The site on the broad specificity phosphatase PhoE from Alphaproteobacteria poses a problem of mixed chemistry. It is built largely from loops, in which aromatic and aliphatic side chains lie alongside charged residues and backbone groups. A binder has to cover the nonpolar surface without burying polar groups that then lack a partner.

Target sequence: MTDIVRYLTHPQVTIDPAIPVPSWGLSEIGRDRTEAVTATRQLSRTTRIIASGERKAIETAEIIAAKLKVDVEVREAMHENDRSATGFLMQDEFQAVANQFFAQPQISVRGWERAVDAQLRIVREVEQVLARNDRGDVLFVGHGGVGTLLYCHYLGVAIDRTCDQPADGGYFFAFTREGRRVQHSWRRLEDL

Starting minibinder, 91 residues: MSILEKAKELLSEESYEVFKKAYNVLASLIENLSEEERNELSDKLWKEFEKRYKEFEKIIKKLGLSEEELKKARPDFIKSFFTELLKPYAD

Predicted complex (target, then binder):
């Protein structure tokens, strides 16, 4: 049996304009979707769960970890691409800059982290976990932007936004631990 | 006139407090920007809010809502406006 690595994006988050953005956790819908995950299907051989340090990812990982009886390991460098240079952008401008981020991966668009740098960062975090001399399936829980970059890397294609997950989050892709062979594109977390 | 001063003039006290709280969350994201950039953003934000709020007010006047319904509808509109703006930051 080949060990499988899965990278899962957090599902829907509560958007609460009355509290700071880093304090936003999973919405009722996002939590309910995550609570439906079982220990007896695709995750039955999962021995490690690694999450980004962001609250939304940790909450997702903790719900799953409780079902699998596996601890959550946190890696701060699994965070989303750093967009702090622009602070806040109106939605049309945000999408235009995000399109440029993926289309021009070697350029710091509006001071954002370069897509190539974000890709190297997330790949390094994943590969450091997988370099351990252990066995079992591994679940990573993170974010859509760096998730697209990670997917492009293991698929062996150029960075391209057409490789994004579908809307609303809560999707995963899988690859073999030995050989790093991508098994499928983004699937709903409900398929776990 | 600042965006908060404009909001205070346009909105009821209850609605203003909702606007102020939500704007302060957004403002914390732009603290690192230049004063010019912050002013440009505030101007764009106010223009869009004022437009949508005036359209909303025309609609609710036609609906004949009770005082209790109006007291809820106005703050809820403001909350929804900022929720939509902040949506990209939930990912």
């Amino acid at each position: 049996m080949t060990d499988i690595v899965r990278y899962l994006t957090h599902p829907q988050v509560t958007i609460d304009p009355a509290i700071p953005v880093p304090s936003w956790g999973l919405s009722e819908i996002g939590r309910d979707r995550t609570e439906a995950v079982t220990a007896t299907r695709q995750l039955s051989r999962t021995t490690r769960i690694i999450a980004s340090g962001e609250r939304k990812a940790i909450e997702t990982a903790e719900i799953i970890a409780a079902k699998l009886k596996v601890d959550v390991e946190v890696r701060e460098a699994m965070h989303e691409n750093d967009r702090s240079a622009t602070g806040f952008l109106m939605q049309d401008e945000f999408q235009a800059v995000a399109n440029q981020f993926f289309a021009q991966p070697q350029i710091s668009v509006r001071g954002w982290e370069r897509a190539v740098d974000a890709q190297l960062r997330i790949v390094r975090e994943v590969e450091q976990v997988l370099a351990r001399n252990d066995r079992g399936d591994v679940l990573f829980v993170g974010h859509g932007g760096v998730g697209t970059l990670l997917y492009c890397h293991y698929l062996g294609v150029a960075i391209d936004r057409t490789c994004d997950q579908p809307a609303d989050g809560g999707y995963f892709f899988a690859f073999t631990r030995e050989g790093r062979r991508v098994q499928h594109s983004w699937r709903r977390l409900e398929d776990l | 006139m600042s965006i908060l001063e404009k909001a205070k003039e346009l909105l009821s006290e209850e609605s203003y407090e909702v606007f102020k709280k939500a704007y302060n969350v957004l403002a914390s994201l732009i603290e690192n920007l230049s004063e010019e950039e912050r002013n440009e953003l505030s101007d764009k934000l106010w223009k869009e809010f004022e437009k949508r709020y005036k359209e909303f007010e025309k609609i609710i006047k036609k609906l004949g809502l009770s005082e209790e319904e109006l007291k809820k509808a106005r703050p809820d509109f403001i909350k929804s406006f900022f929720t939509e703006l902040l949506k990209p930051y939930a990912d």

Each trial applied one or two changes to the running best and ranked the variant against it. All structures and binding outcomes were predicted by computer, and none was measured.

## Trial 1: P88I and Y89T

The P88I/Y89T variant, changed in helix 4, showed reduced predicted binding. Binder Y89 had rested against target F88 and F94 and hydrogen-bonded to the backbone of target L89, whereas threonine made no persistent contact. Binder I88 kept proline's contact with target F94 and added Q91, while binder V25 lost target A18 and I19. Removal of the tyrosine was the likelier cause, although the changes were not separated. Neither was kept.

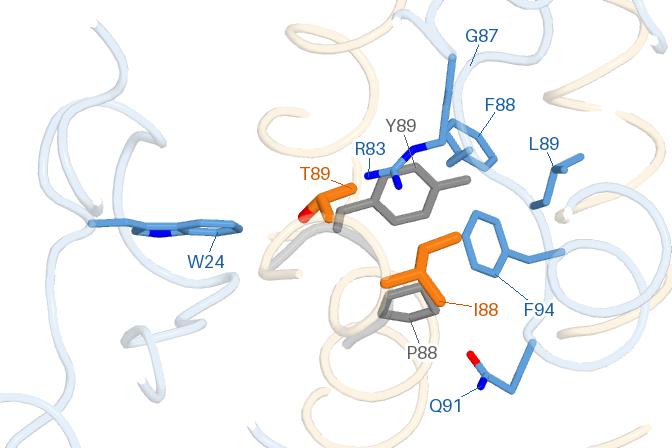
Binder changes Y89T and P88I, with old side chains gray, new ones orange and target residues, including F88, L89, Q91 and F94, blue. These views use one predicted model apiece and draw its polar contacts as dashes; a bond that most other predictions lack is treated as absent in the text.

## Trial 2: Y89H

With Y89H in place, the binder was predicted to hold the target more loosely. Histidine still touched target F88, reached V21 and W24, and hydrogen-bonded to the G87 backbone, while its own backbone bonded to target K56. However, tyrosine's contact with target F94 and its bond to L89 were gone. The smaller, more polar ring apparently could not make up for them, and tyrosine was retained.

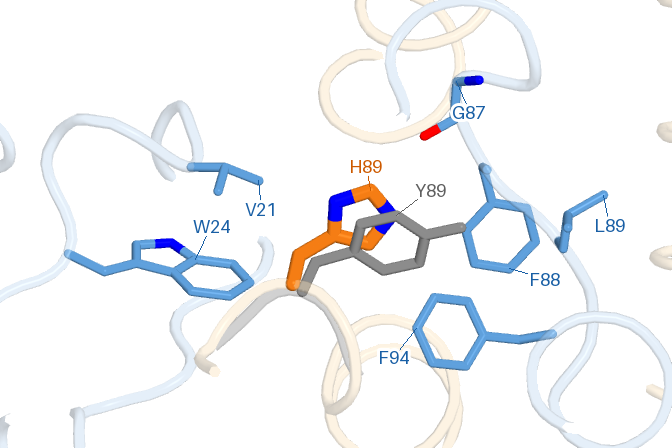
Binder change Y89H among target V21, W24, G87, F88, L89 and F94.

## Trial 3: A90V

For A90V, binding was expected to fall sharply relative to the running best. Binder A90, at the end of helix 4, had nestled against target V13, I15 and W24, with its backbone hydrogen-bonded to K56. The variant could not be placed reliably on the target and was dropped. A plausible reading was that this hydrophobic niche had room for a methyl group but not for a branched side chain.

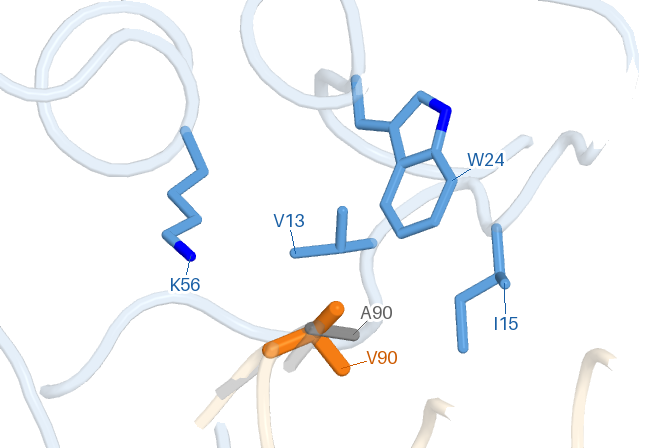
Binder change A90V beside target V13, I15, W24 and K56.

## Trial 4: L85R and A90E

The prediction for L85R with A90E was that the variant might well bind far less tightly than the running best. In helix 4, binder L85 had lain against target F88 and M90, and binder A90 against target V13, I15 and W24. No dependable complex emerged. Both changes put charge at nonpolar contacts, where shedding water is costly, though the size of glutamate alone could have sufficed. Both were discarded.

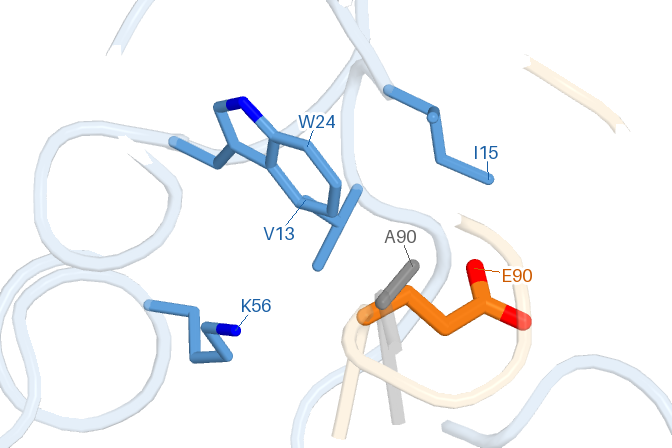
Binder change A90E with target V13, I15, W24 and K56.

## Trial 5: D91S

The D91S variant showed essentially unchanged predicted binding. Binder D91, the terminal loop residue, had hydrogen-bonded through its backbone to target H10. Serine only grazed target H10, K56, E80, R83 and H143. This suggested that neither the carboxylate nor that bond contributed much in this design, and D91 stayed.

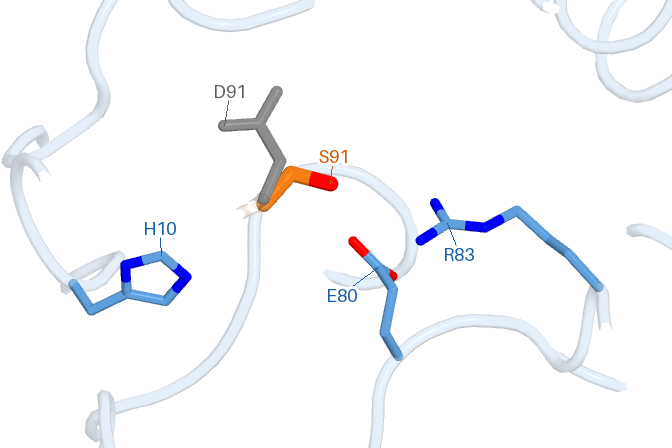
Binder change D91S near target H10, E80 and R83.

## Trial 6: E84H and A90Y

Once E84H and A90Y were introduced, the binder was modelled as binding much more loosely. Binder E84, in helix 4, had only brushed target Q91, whereas binder A90 had occupied the niche by target W24. The variant had no trustworthy bound arrangement. Crowding by tyrosine would fit the valine and glutamate results, although an effect of E84H was not excluded. The starting design remained the running best.

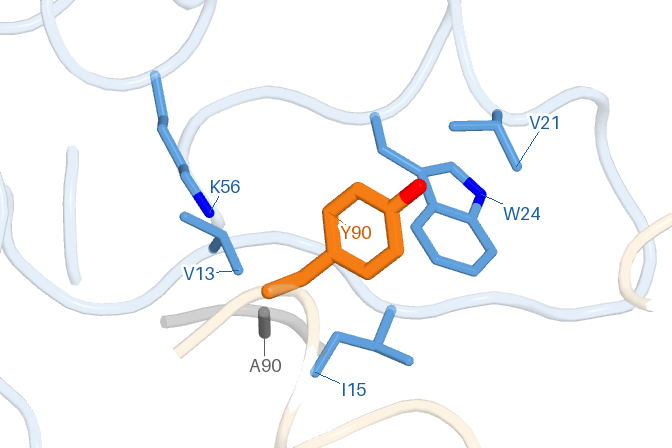
Binder change A90Y with target V13, I15, V21, W24 and K56.

## Trial 7: L85W and L86S

With L85W and L86S, both in helix 4, binding was expected to decrease. Tryptophan preserved the contacts of binder L85 with target F88 and M90. Binder L86 had bridged target P17, W24 and F88, but serine reached only W24. Binder T83 also lost target I15, and binder A90 lost target V13 and W24, although binder V25 gained target P20. The small polar serine may have loosened this hydrophobic cluster, but its effect was not isolated. Neither change was kept.

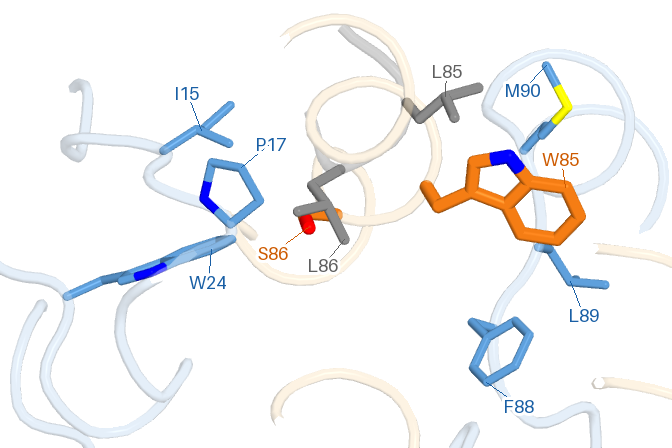
Binder changes L86S and L85W near target I15, P17, W24, F88 and M90.

## Trial 8: L26V and P88D

The L26V/P88D variant, as computed, might well bind more tightly than the running best. In helix 2, binder V26 maintained leucine's contact with target F88. Binder D88 still met target F94 and added a hydrogen bond to Q95, which a proline side chain cannot form. Binder V25 lost target A18. Either the new bond or the fit of the smaller valine could have helped, and both changes were carried forward.

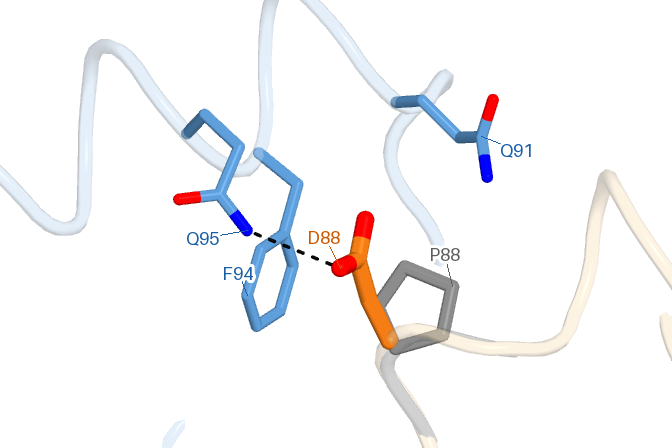
Binder change P88D beside target Q91, F94 and Q95.

## Trial 9: I30A and D88E

The I30A/D88E variant showed about the same predicted binding as the running best. Binder I30, in helix 2, had covered target G87 and F88, whereas alanine scarcely reached G87. The longer binder E88 hydrogen-bonded to both target Q91 and Q95 and still touched F94. Binder L33 gained target G87 and binder Y89 gained target V21, while binder V25 lost target P17. Gains and losses may have cancelled, and the pair was not adopted.

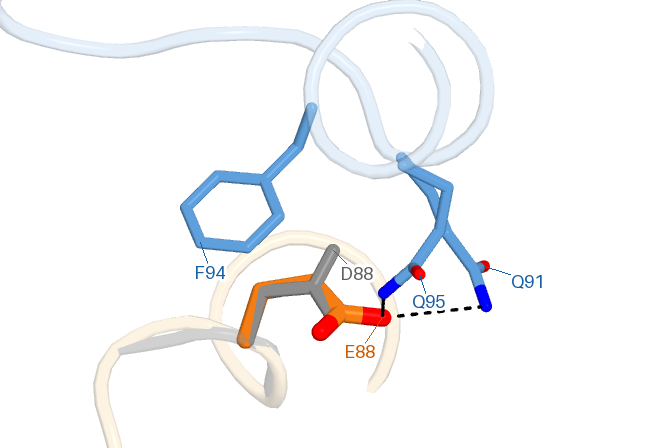
Binder change D88E with target Q91, F94 and Q95.

## Trial 10: L86Y

With L86Y, the binder was predicted to hold the target much as before. Tyrosine retained leucine's contacts with target P17, W24 and F88 and extended to I15 and V21. Other contacts shifted both ways: binder Y89 gained target V21, for example, while binder L29 lost it. The position thus appeared to accept a larger ring without net benefit, and leucine stayed.

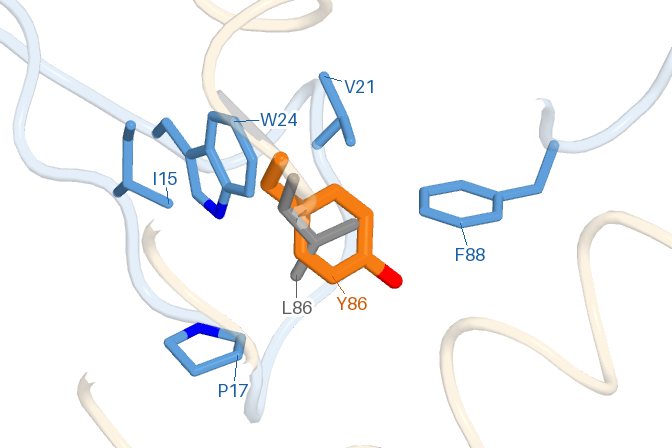
Binder change L86Y among target I15, P17, V21, W24 and F88.

## Trial 11: L41V and D88P

For L41V with D88P, binding was expected to increase relative to the running best. Binder L41, in helix 3, had touched target F88 and M90, and valine kept only F88. The restored binder P88 gave up the bond to target Q95 and lay against Q91 and F94, while binder Y89 gained target V21. These contacts did not clearly explain the gain, but they suggested that the Q95 bond was dispensable. The variant became the running best, differing from the start only by L26V and L41V.

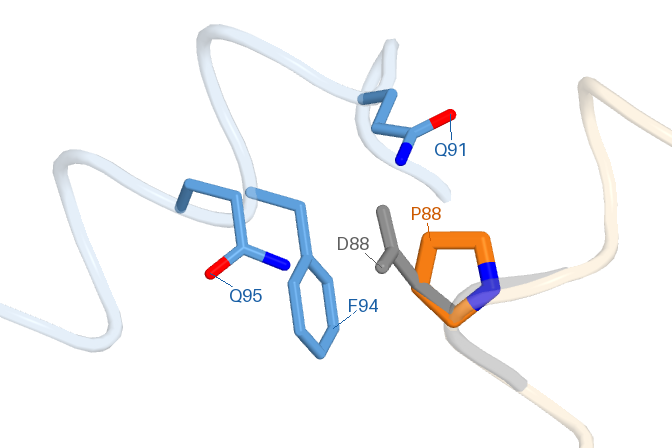
Binder change D88P near target Q91, F94 and Q95.

## Trial 12: K21R and L86G

According to the prediction, the K21R/L86G variant might well bind less tightly than the running best. Binder K21, in helix 2, had leaned on target A18, whereas arginine only skimmed P17 and A18. Glycine gave up leucine's packing against target P17, W24 and F88. Binder V25 shifted from target P17 to A18 and I19, and binder L29 and V41 lost target V21 and F88, respectively. As with serine, lost bulk at binder position 86 was the probable but unproven cause. Both changes were dropped.

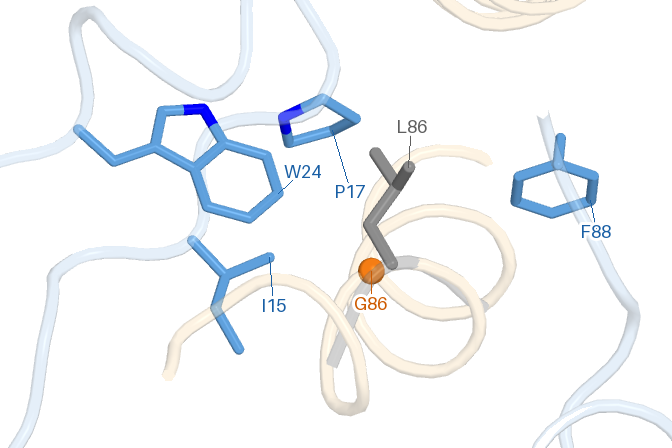
Binder change L86G with target I15, P17, W24 and F88.

## Trial 13: K87G

The K87G variant showed reduced modelled binding. Binder K87, in helix 4, had lain against target I15, which glycine hardly touched. Lysine's methylene chain can serve as a hydrophobic surface, and glycine also tends to destabilize helices, so either effect could have contributed. Lysine was retained.

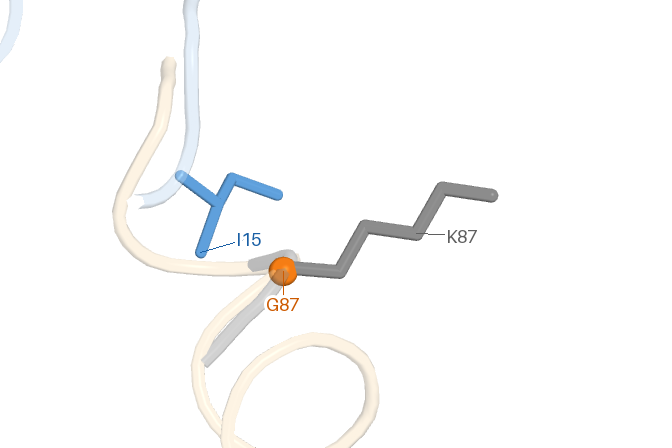
Binder change K87G beside target I15.

## Trial 14: L29Y

Once L29Y was made, the binder was predicted to bind far more loosely. Binder L29, in helix 2, had spanned target V21 and F88, whereas tyrosine met G87 and F88. Binder L33, V41 and Y89 lost target T86, F88 and V21, respectively, although binder V25 gained target I19. The larger, rigid ring seemed to disturb packing well beyond its own position, and it was not kept.

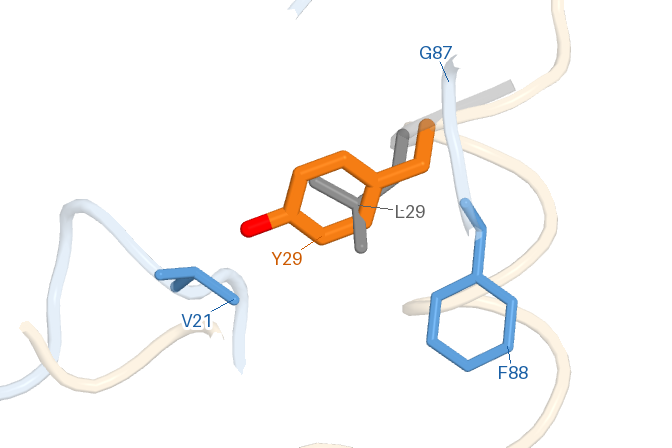
Binder change L29Y near target V21, G87 and F88.

## Trial 15: L85A

With L85A, binding was expected to rise above that of the running best. Leucine had contacted target F88 and M90, while alanine made only marginal contact with F88. Binder L45, in helix 3, now reached target F88. Trimming the side chain may have let that ring settle better between the binder's helices, and alanine also favors helical structure. The change was carried forward.

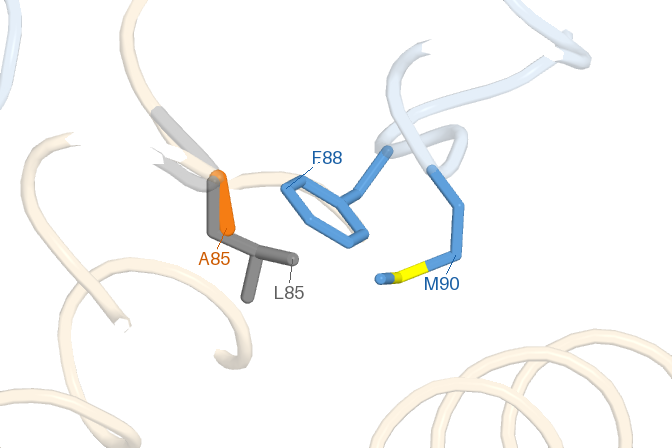
Binder change L85A with target F88 and M90.

## Trial 16: A22Q and L45R

As modelled, the A22Q/L45R variant might well bind much less tightly than the running best. Binder A22, in helix 2, had been just within reach of target P17, while binder L45 had pressed against target F88 and M90. No reliable complex was obtained, so the new contacts were unknown. Placing a charged arginine in that nonpolar patch was the likelier cause, although glutamine could have contributed. Neither change was adopted.

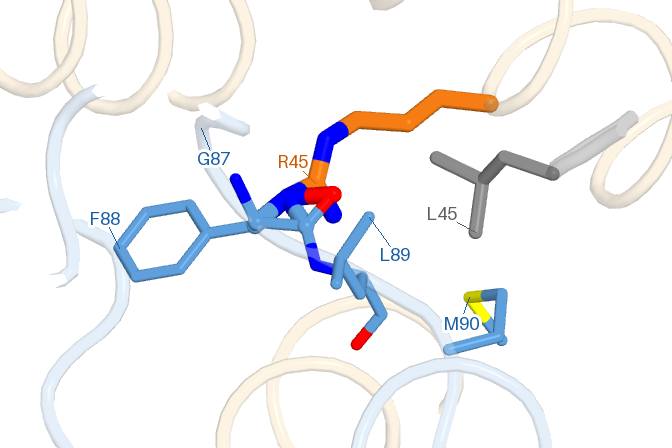
Binder change L45R near target G87, F88, L89 and M90.

## Resulting design and site preferences

The overall best design came from trial 15. It carried L26V, L41V and L85A, ranked far above the start in predicted binding, and had a confidently modelled interface.

Final sequence: MSILEKAKELLSEESYEVFKKAYNVVASLIENLSEEERNEVSDKLWKEFEKRYKEFEKIIKKLGLSEEELKKARPDFIKSFFTEALKPYAD

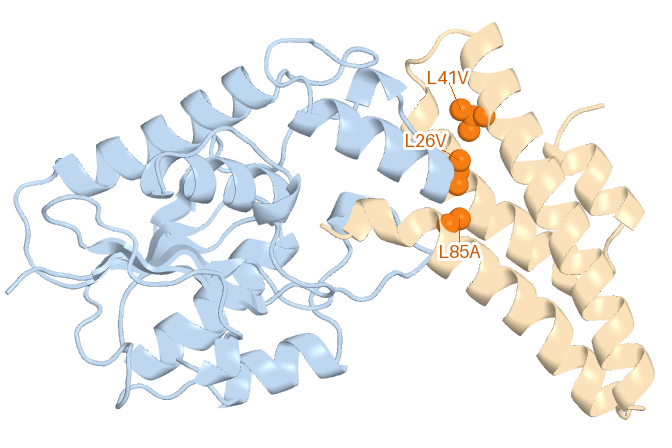
The whole final complex, with the target pale blue, the binder pale orange and side chains that differ from the start as orange spheres.

The predictions favored an aliphatic cradle for target F88, formed by binder V26, L29, I30, V41, L45 and L86. Fit appeared to matter more than bulk: alanine outperformed leucine at binder position 85, and valines at 26 and 41 were favorable in combination. In helix 4, the predictions favored leucine or tyrosine at 86 against target P17 and W24, lysine over glycine at 87 against target I15, tyrosine at 89 to reach target F94 and the L89 backbone, and alanine at 90 beside target V13, I15 and W24.

Binder positions 88 and 91 appeared more permissive, the first accepting proline or an acidic residue and the second aspartate or serine. Salt bridges joined binder K44 to target E93 and binder D91 to target R83 in the final model, but their value was not established. On the binder, the predictions argued most directly against side chains larger than alanine at 90, tyrosine at 29, histidine at 89 and glycine at 87. Paired changes also counselled against threonine at 89, very small residues at 86, and arginine at 45 or 85.